# Side-chain swaps in a minibinder for a pentapeptide repeat-containing protein

The target was a pentapeptide repeat-containing protein from Alphaproteobacteria, or possibly one domain of it.

Target sequence: MTFPSLEADCSQCAALCCVLLPFDKSAAFAFDKAGGEPCQHLDACFGCRIHDQLSDRGFKGCVAFDCHGAGQRVVQDVFRGSTWREDPALMSRMSRAFHLMRRVHELLLLLREADGLPLSQAQREEHTALLKMLAPEAVWTEASLETFELSAVETDVRRFLSGLRDIIGA

Starting binder sequence: MSLIELFERIKDLYMAKVPNGTPEEKEEARKEIRDEFLKEDPSLKEEIEKMLKIIVLLDKFQQ

Backbone model:
């Protein structure tokens, strides 16, 4: 069983975090920004004009943020390379897909961390079943994300993780 | 002391050091705990590493 890439590749993403996520002015973000509003520092190539100066310019929140590959998965897989810049009507749909995909990738990260433990046969089977649900062989679509029972799978992951203490001394 | 008792002790110590710490503070706390317990009993290296991995997973899920 293999994990999908959980490494952010911003060259294949349409700056979804810079557009979709809000900033609350704080020690982490130098100004307020509404979610769905492109950041004022976003350039024409989906890059950040101040990328090398983020910490110094009051954007430690951007330095700390990692979508773990959810952004490029939404752009490349769910929307097949189409983006909110080419078609602004996609903004709300891409926002919903991005938030769902972030939750999926966060659970996948937890499963990847657990993969390195000496799991029992029953635990390995449960890990495999959860991984199949969170990383299906079929490419994610808007429809499959919308119908996916994400809250139920989150509960199952919680139960799986809570049982990991059973490997101590095994 | 049983290995389960040791696990609970390490978990409680970790949670007490950095209940709302940054990722960096949490990593440093883990290094301190690892070094402390391995110094006391190096033969438990593999069990301590399993315990710390489980504790990290539980902590990340709670966030």
């Amino acid at each position: 069983m293999t994990f999908p890439s959980l490494e952010a590749d911003c060259s294949q993403c349409a700056a979804l975090c810079c557009v979709l996520l809000p900033f609350d002015k704080s020690a982490a973000f130098a100004f307020d920004k509404a979610g769905g509003e492109p950041c004022q520092h976003l350039d024409a190539c989906f890059g950040c004009r101040i990328h090398d100066q983020l910490s110094d310019r009051g954007f430690k929140g951007c330095v700390a943020f990692d979508c773990h590959g959810a952004g490029q998965r939404v752009v490349q897989d769910v929307f097949r390379g189409s983006t909110w810049r080419e078609d602004p009507a996609l903004m709300s749909r891409m926002s919903r897909a991005f938030h769902l995909m972030r939750r999926v990738h966060e659970l996948l990260l937890l499963l990847r961390e657990a993969d390195g433990l000496p799991l029992s046969q029953a635990q390995r089977e449960e890990h495999t079943a959860l991984l199949k649900m969170l990383a299906p062989e079929a490419v994610w679509t808007e429809a499959s994300l919308e119908t996916f029972e994400l809250s139920a799978v989150e509960t199952d992951v919680r139960r799986f993780l809570s049982g990991l203490r059973d490997i101590i001394g095994a | 002391m049983s290995l389960i008792e040791l696990f609970e002790r390490i978990k409680d110590l970790y949670m007490a050091k950095v209940p709302n710490g940054t990722p960096e503070e949490k990593e440093e706390a883990r290094k301190e705990i690892r070094d402390e317990f391995l110094k006391e009993d190096p033969s438990l290296k593999e069990e301590i590493e399993k315990m710390l991995k489980i504790i990290v997973l539980l902590d990340k899920f709670q966030q």

Every structure and outcome described here was computed, and none was measured.

## Lys50 to Tyr, Leu58 to Val and Lys60 to Ser

The first candidate swapped Lys50 to Tyr, Leu58 to Val and Lys60 to Ser, and it ranked far worse than the starting design, which remained the parent sequence.

All three positions lay in the binder's third helix. Lys50 had rested against the target's Pro118 and Ile167 and hydrogen bonded to the Ile167 backbone. Leu58 had grazed target Leu161 and Ser162, while Lys60 had leaned on target Leu110. The candidate could not be placed reliably on the target, and the loss could not be pinned on any one swap.

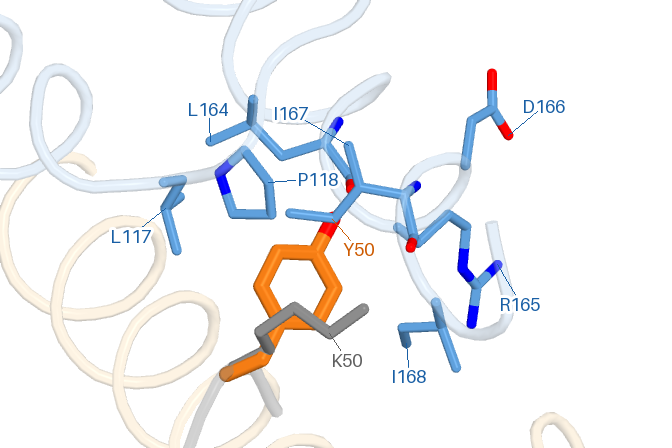
Lys50 to Tyr, overlaid on the parent's pose near target Pro118, Ile167 and Ile168, with the old side chain gray, the new one orange and target residues blue. Only one of the repeated predictions is pictured each time, with dashes for its possible hydrogen bonds; the text goes by what most predictions agree on, which may be fewer bonds.

## Ile4 to Met, Phe7 to Tyr and Met51 to Trp

With Ile4 swapped to Met, Phe7 to Tyr and Met51 to Trp, predicted binding was far weaker, and the swaps were dropped.

Ile4 and Phe7 in the first helix and Met51 in the third had all converged on the target's Ile168, with Phe7 also touching target Arg165. No dependable binding arrangement emerged. An added hydroxyl and a bulky indole may have crowded this hydrophobic cluster.

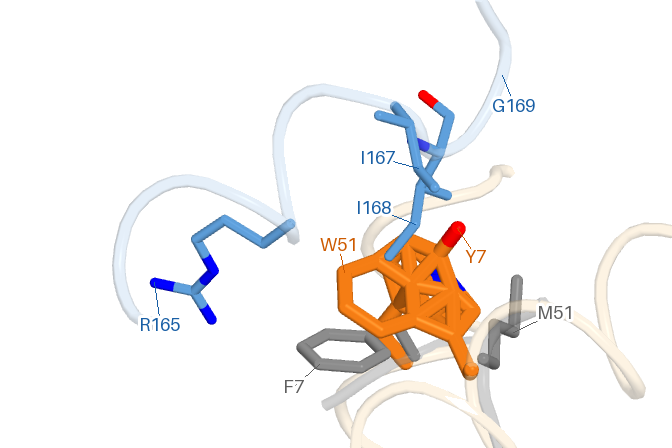
Phe7 to Tyr and Met51 to Trp, overlaid on the parent's pose beside target Arg165 and Ile168.

## Phe61 to Ile and Gln62 to Asp

Swapping Phe61 to Ile and Gln62 to Asp gave a candidate that ranked better and became the parent sequence.

Near the end of the third helix, Phe61 had lain against the target's Leu110, Arg158 and Leu161. Ile61 traded Leu110 for target Ser162 and added a hydrogen bond from its backbone to Arg158. Gln62 had made no lasting contact, whereas Asp62 brushed Arg158, bringing a negative charge near a positive one. Binder Ile54 also reached target Leu117, and binder Leu58 settled against Ser162. A closer fit or the charge pairing could have accounted for the gain.

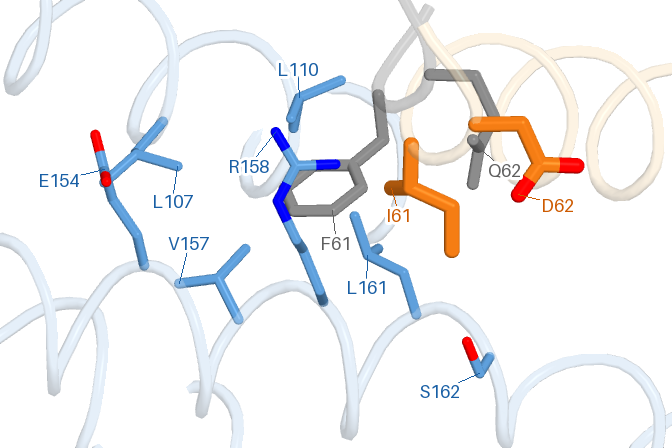
Phe61 to Ile and Gln62 to Asp near target Leu110, Arg158, Leu161 and Ser162.

## Ile4 to Leu and Glu8 to Asp

The swaps Ile4 to Leu and Glu8 to Asp were predicted to be harmless but left the ranking about the same, so the parent was kept.

Leu4 preserved the contact with the target's Ile168 and added one with target Arg165. Asp8, though shorter than Glu8, still formed the salt bridge to Arg165. Both swaps conserved the chemistry of the first helix.

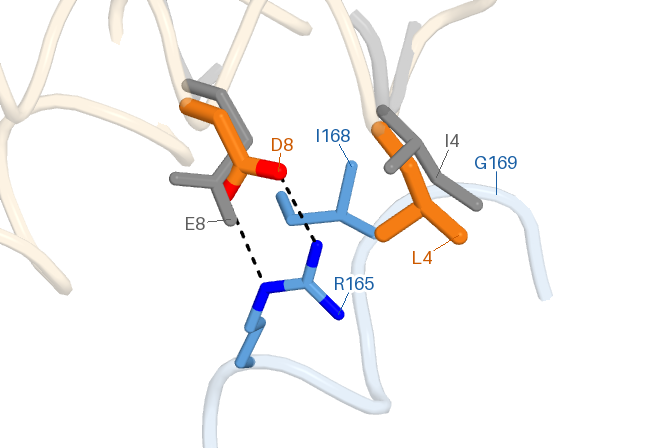
Ile4 to Leu and Glu8 to Asp beside target Arg165 and Ile168.

## Lys11 to Tyr

Lys11 to Tyr, made alone, was predicted to be very harmful and was discarded.

Lys11, in the first helix, had only skimmed the target's Arg165, yet with tyrosine there the modelled complex became unreliable. So faint a contact did not explain so large a loss.

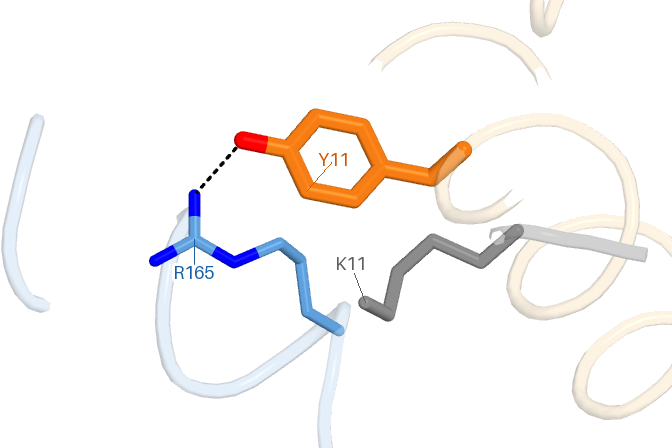
Lys11 to Tyr near target Arg165.

## Leu57 to Trp, Leu58 to Thr and Ile61 to Asp

This candidate combined Leu57 to Trp, Leu58 to Thr and Ile61 to Asp. Its predicted affinity was much lower, and the parent stood.

Leu57 had nestled among the target's Glu113, Ala114 and Leu161, Leu58 had met target Ser162, and Ile61 had touched target Arg158, Leu161 and Ser162. The candidate found no convincing position on the target. Extra bulk at 57, or polar groups replacing hydrocarbon at 58 and 61, could each have disrupted this largely hydrophobic face.

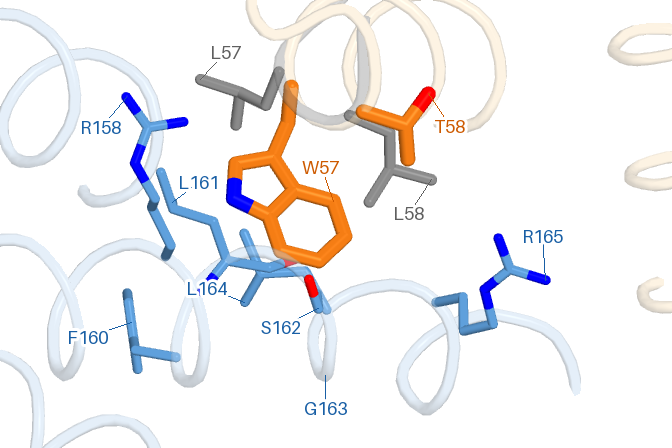
Leu57 to Trp and Leu58 to Thr, overlaid on the parent's pose near target Leu161, Ser162 and Leu164.

## Leu3 to Tyr, Lys50 to Phe and Lys60 to Leu

Together, Leu3 to Tyr, Lys50 to Phe and Lys60 to Leu ranked far worse, and none was retained.

Leu3, in the first helix, had grazed the target's Ile168. Lys50 had lain along target Pro118, Ile167 and Ile168, and Lys60 along target Leu110. Again there was no trustworthy complex to inspect. As in the first candidate, both lysines had been replaced, which suggested that at least one mattered.

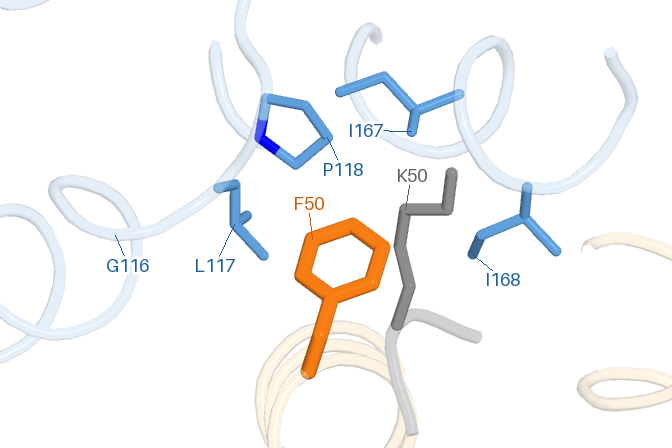
Lys50 to Phe beside target Pro118, Ile167 and Ile168.

## Lys11 to Val

When Lys11 was swapped to Val, predicted binding was weaker, and the lysine stayed.

Val11 made no lasting contact with the target. The larger changes were elsewhere: binder Phe7 and Glu8 both lost hold of target Arg165, and binder Ile54 left target Leu164. Position 11 may therefore have helped to seat its neighbours, although how valine and tyrosine each interfered was unclear.

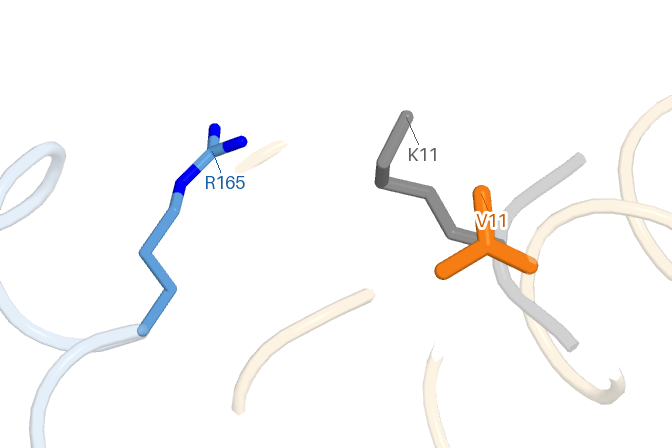
Lys11 to Val near target Arg165.

## Ile4 to Leu, Gly21 to Ala and Lys53 to Val

A candidate carrying Ile4 to Leu, Gly21 to Ala and Lys53 to Val had higher predicted affinity and took over as the parent sequence.

Leu4 kept the contact with the target's Ile168, and loop position 21 stayed clear of the target. In the third helix, Val53 rested on target Leu117 as Lys53 had, while binder Leu58 lost its contact with target Ser162. Valine may have been a better nonpolar partner for Leu117, or alanine may have stiffened the loop, but the contacts did not reveal which swap helped.

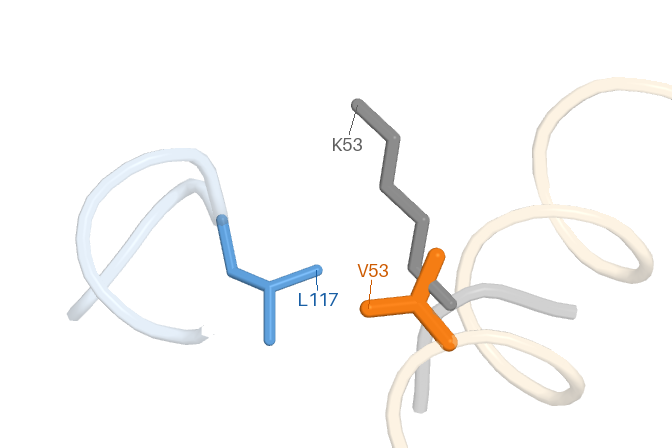
Lys53 to Val against target Leu117.

## Leu3 to Lys and Ile61 to Leu

The pairing of Leu3 to Lys and Ile61 to Leu ranked worse and was set aside.

Position 3 remained marginal, brushing the target's Ile168 but no longer its Gly169. In this parent, Ile61 touched target Leu110, Arg158 and Leu161, and its backbone hydrogen bonded to target Arg103. Leu61 exchanged Leu110 for target Ser162 and moved the hydrogen bond to Arg158. Isoleucine had made those same contacts when first introduced, so the shift alone was a poor explanation, and Lys3 may have contributed.

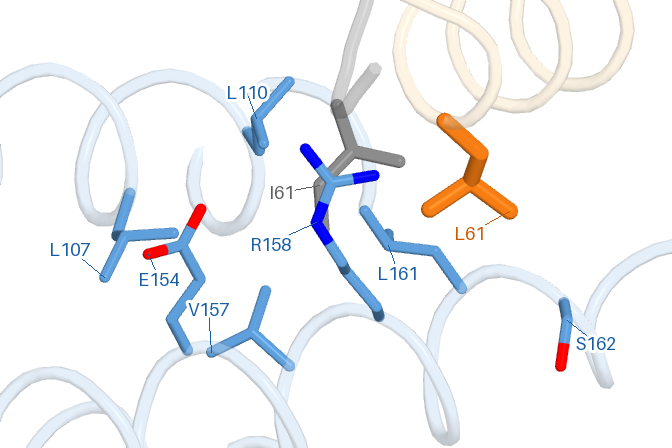
Ile61 to Leu near target Leu110, Arg158, Leu161 and Ser162.

## Glu8 to Val and Ile54 to Met

Swapping Glu8 to Val along with Ile54 to Met made predicted binding much weaker, and the parent was unchanged.

Glu8 had supplied the salt bridge to the target's Arg165, and Ile54 had fitted against target Leu164, Ile167 and Ile168. The candidate's placement was too uncertain to read. Valine could not pair with arginine's charge, and flexible methionine may have filled the hydrophobic patch less well. Either could have been responsible.

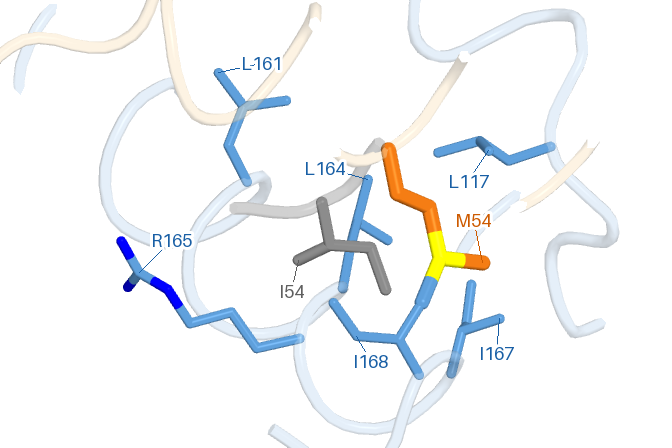
Ile54 to Met among target Leu164, Ile167 and Ile168.

## Leu58 to Trp

Leu58 to Trp left predicted affinity about the same and was not carried forward.

Leu58 had touched the target's Leu161. Trp58 instead hydrogen bonded to that residue's backbone and lay against target Arg165. The site evidently had room for a large ring, but a new hydrogen bond did not by itself raise the ranking.

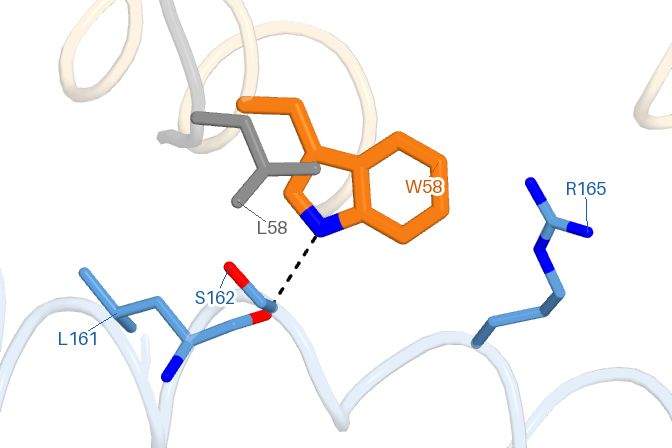
Leu58 to Trp near target Leu161, Ser162 and Arg165.

## Glu47 to Tyr and Met51 to Leu

Glu47 to Tyr and Met51 to Leu, both in the third helix, together ranked far worse and were rejected.

Glu47 had skimmed the target's Ile168 and Gly169, while Tyr47 held no lasting contact. Leu51 only brushed Ile168, where Met51 had sat firmly. Binder Phe7 and Glu8 also lost target Arg165, and binder Ile54 lost target Leu164. New contacts from binder Lys50, Val53 and Leu58 did not compensate. A looser fit around Ile168 may have shifted both helices.

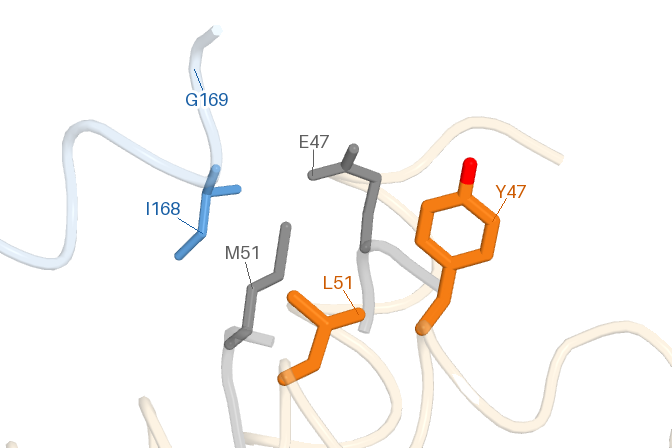
Met51 to Leu and Glu47 to Tyr beside target Ile168 and Gly169.

## Lys60 to Met

On its own, Lys60 to Met was predicted to be very harmful, so the parent kept its lysine.

Met60 leaned on the target's Leu110 just as Lys60 had, and binder Lys50 even gained a contact with target Leu117. The contacts did not explain the drop. Because methionine resembles lysine in length but is neutral, the missing positive charge was a plausible cause.

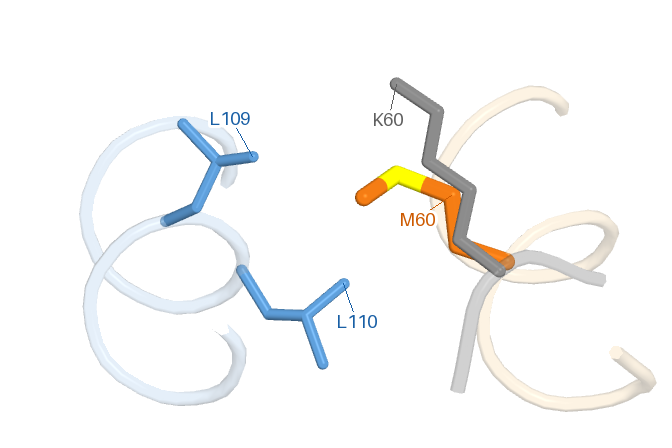
Lys60 to Met beside target Leu109 and Leu110.

## Glu8 to Asp

The single swap Glu8 to Asp ranked better, making this candidate the parent sequence.

Asp8 maintained the salt bridge to the target's Arg165, and binder Leu4 now touched that arginine too. The shorter acid may have drawn Arg165 closer to the first helix. Leu4 and Asp8 had earlier made the same contacts without improving the ranking, so the benefit may have depended on the rest of the sequence, which now included Ala21 and Val53.

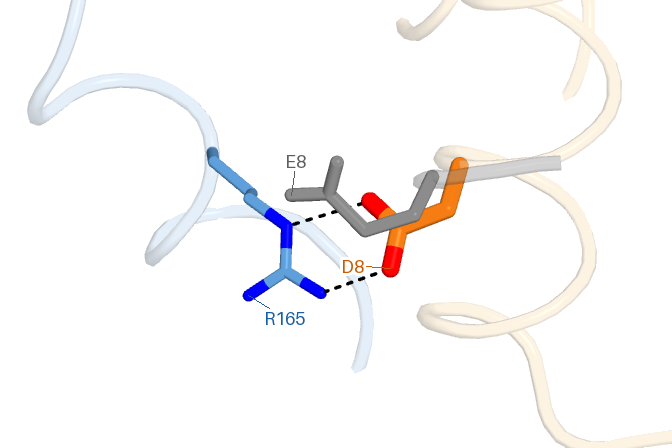
Glu8 to Asp facing target Arg165.

## Phe7 to Trp

With Phe7 swapped to Trp, predicted affinity was far lower, and phenylalanine was retained.

Phe7 had spanned the target's Arg165 and Ile168, but Trp7 touched only Ile168. Binder Leu4 and Asp8 lost Arg165 as well, and binder Leu58 lost target Leu161. The larger ring probably disturbed the arrangement around the arginine, costing the salt bridge.

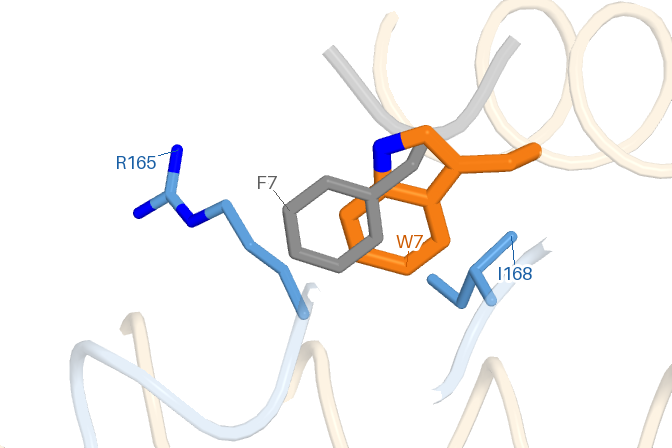
Phe7 to Trp beside target Arg165 and Ile168.

## Lys11 to His and Leu58 to Trp

Lys11 to His combined with Leu58 to Trp ranked about level with the parent, which stayed in place.

Neither Lys11 nor His11 held a lasting contact with the target. Trp58 again hydrogen bonded to the backbone of target Leu161, and it lay against that residue and target Ser162 and Arg165. The backbone of binder Ile61 switched partners from target Arg103 to Arg158. Histidine seemed tolerable in this pairing, so position 11 did not strictly require lysine.

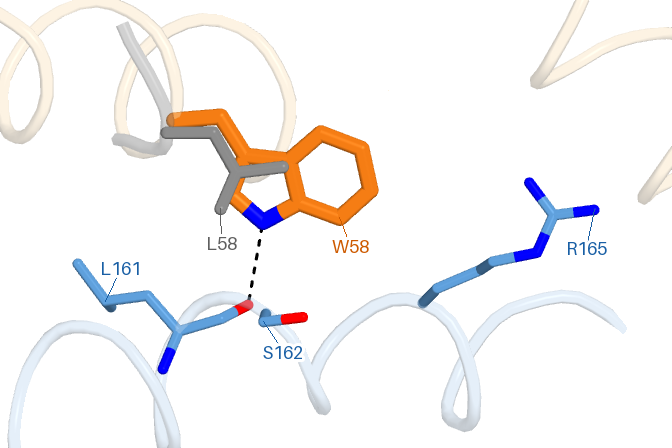
Leu58 to Trp against target Leu161, Ser162 and Arg165.

## Ile54 to Val, Lys60 to Met and Ile61 to Lys

Predicted binding was far weaker for the candidate with Ile54 to Val, Lys60 to Met and Ile61 to Lys, and it was dropped.

Val54 kept the target's Leu164 but traded its Ile168 for its Leu117 and Ile167. In this parent, Lys60 formed a salt bridge with target Glu113, which Met60 could not make. Lys61 hydrogen bonded to target Ser162 but gave up target Leu110 and Arg103, and binder Asp62 lost its salt bridge to target Arg158. Met60 had already ranked far worse alone, so the cost of the other swaps was uncertain.

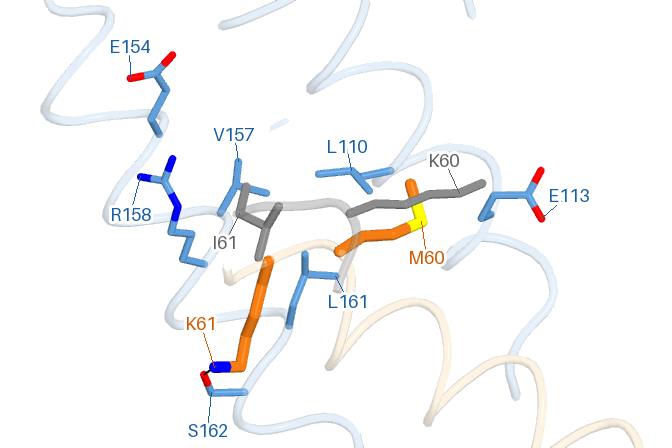
Ile61 to Lys and Lys60 to Met near target Leu110, Glu113, Arg158 and Ser162.

## Lys50 to Ile

Lys50 to Ile was predicted to be harmless, with no clear gain, and was not adopted.

Ile50 kept the contact with the target's Pro118 but lost the one with its Ile168, while binder Leu4 reached target Gly169. A charge thus seemed unnecessary here. This made position 60 the stronger suspect in the candidates that replaced both lysines, though an aromatic ring at 50 was never tried alone.

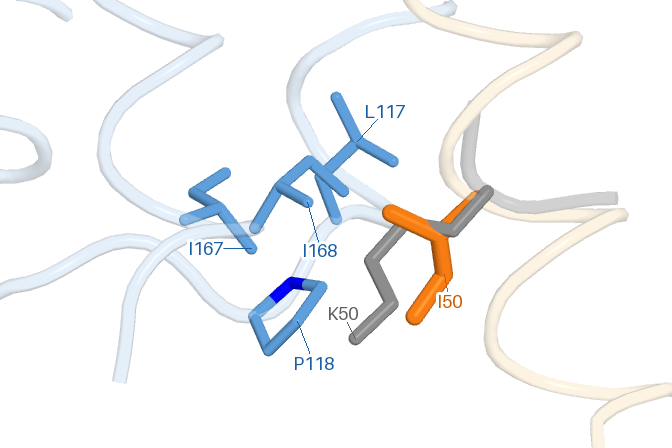
Lys50 to Ile near target Pro118 and Ile168.

## What the predictions favored for this target

The best design overall came from the single Glu8 to Asp candidate and ranked far better than the start, with a confidently predicted interface. It carried Ile4 to Leu, Glu8 to Asp, Gly21 to Ala, Lys53 to Val, Phe61 to Ile and Gln62 to Asp.

Final binder sequence: MSLLELFDRIKDLYMAKVPNATPEEKEEARKEIRDEFLKEDPSLKEEIEKMLVIIVLLDKIDQ

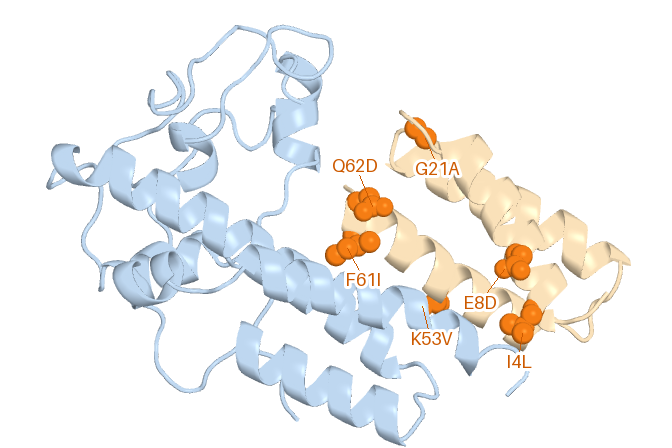
The final complex, with the target pale blue, the binder pale orange and side chains that differ from the start shown as orange spheres.

The predictions favored a hydrophobic face of moderately sized side chains. Binder Leu4, Phe7, Met51 and Ile54 gathered around target Ile168, binder Val53 covered target Leu117, and binder Leu57 and Ile61 lay against target Leu110 and Leu161. They also favored complementary charges beside that face: binder Asp8 for target Arg165, binder Lys60 for target Glu113 and binder Asp62 for target Arg158.

Binder position 50 accepted isoleucine and position 58 accepted tryptophan, neither with a predicted gain. The clearest swaps to avoid, each predicted to be harmful alone, were tryptophan at 7, tyrosine or valine at 11 and methionine at 60. Bulky rings at 51 or 57, charged residues at 61 and loss of the acid at 8 were also disfavored, but only in combination with other swaps.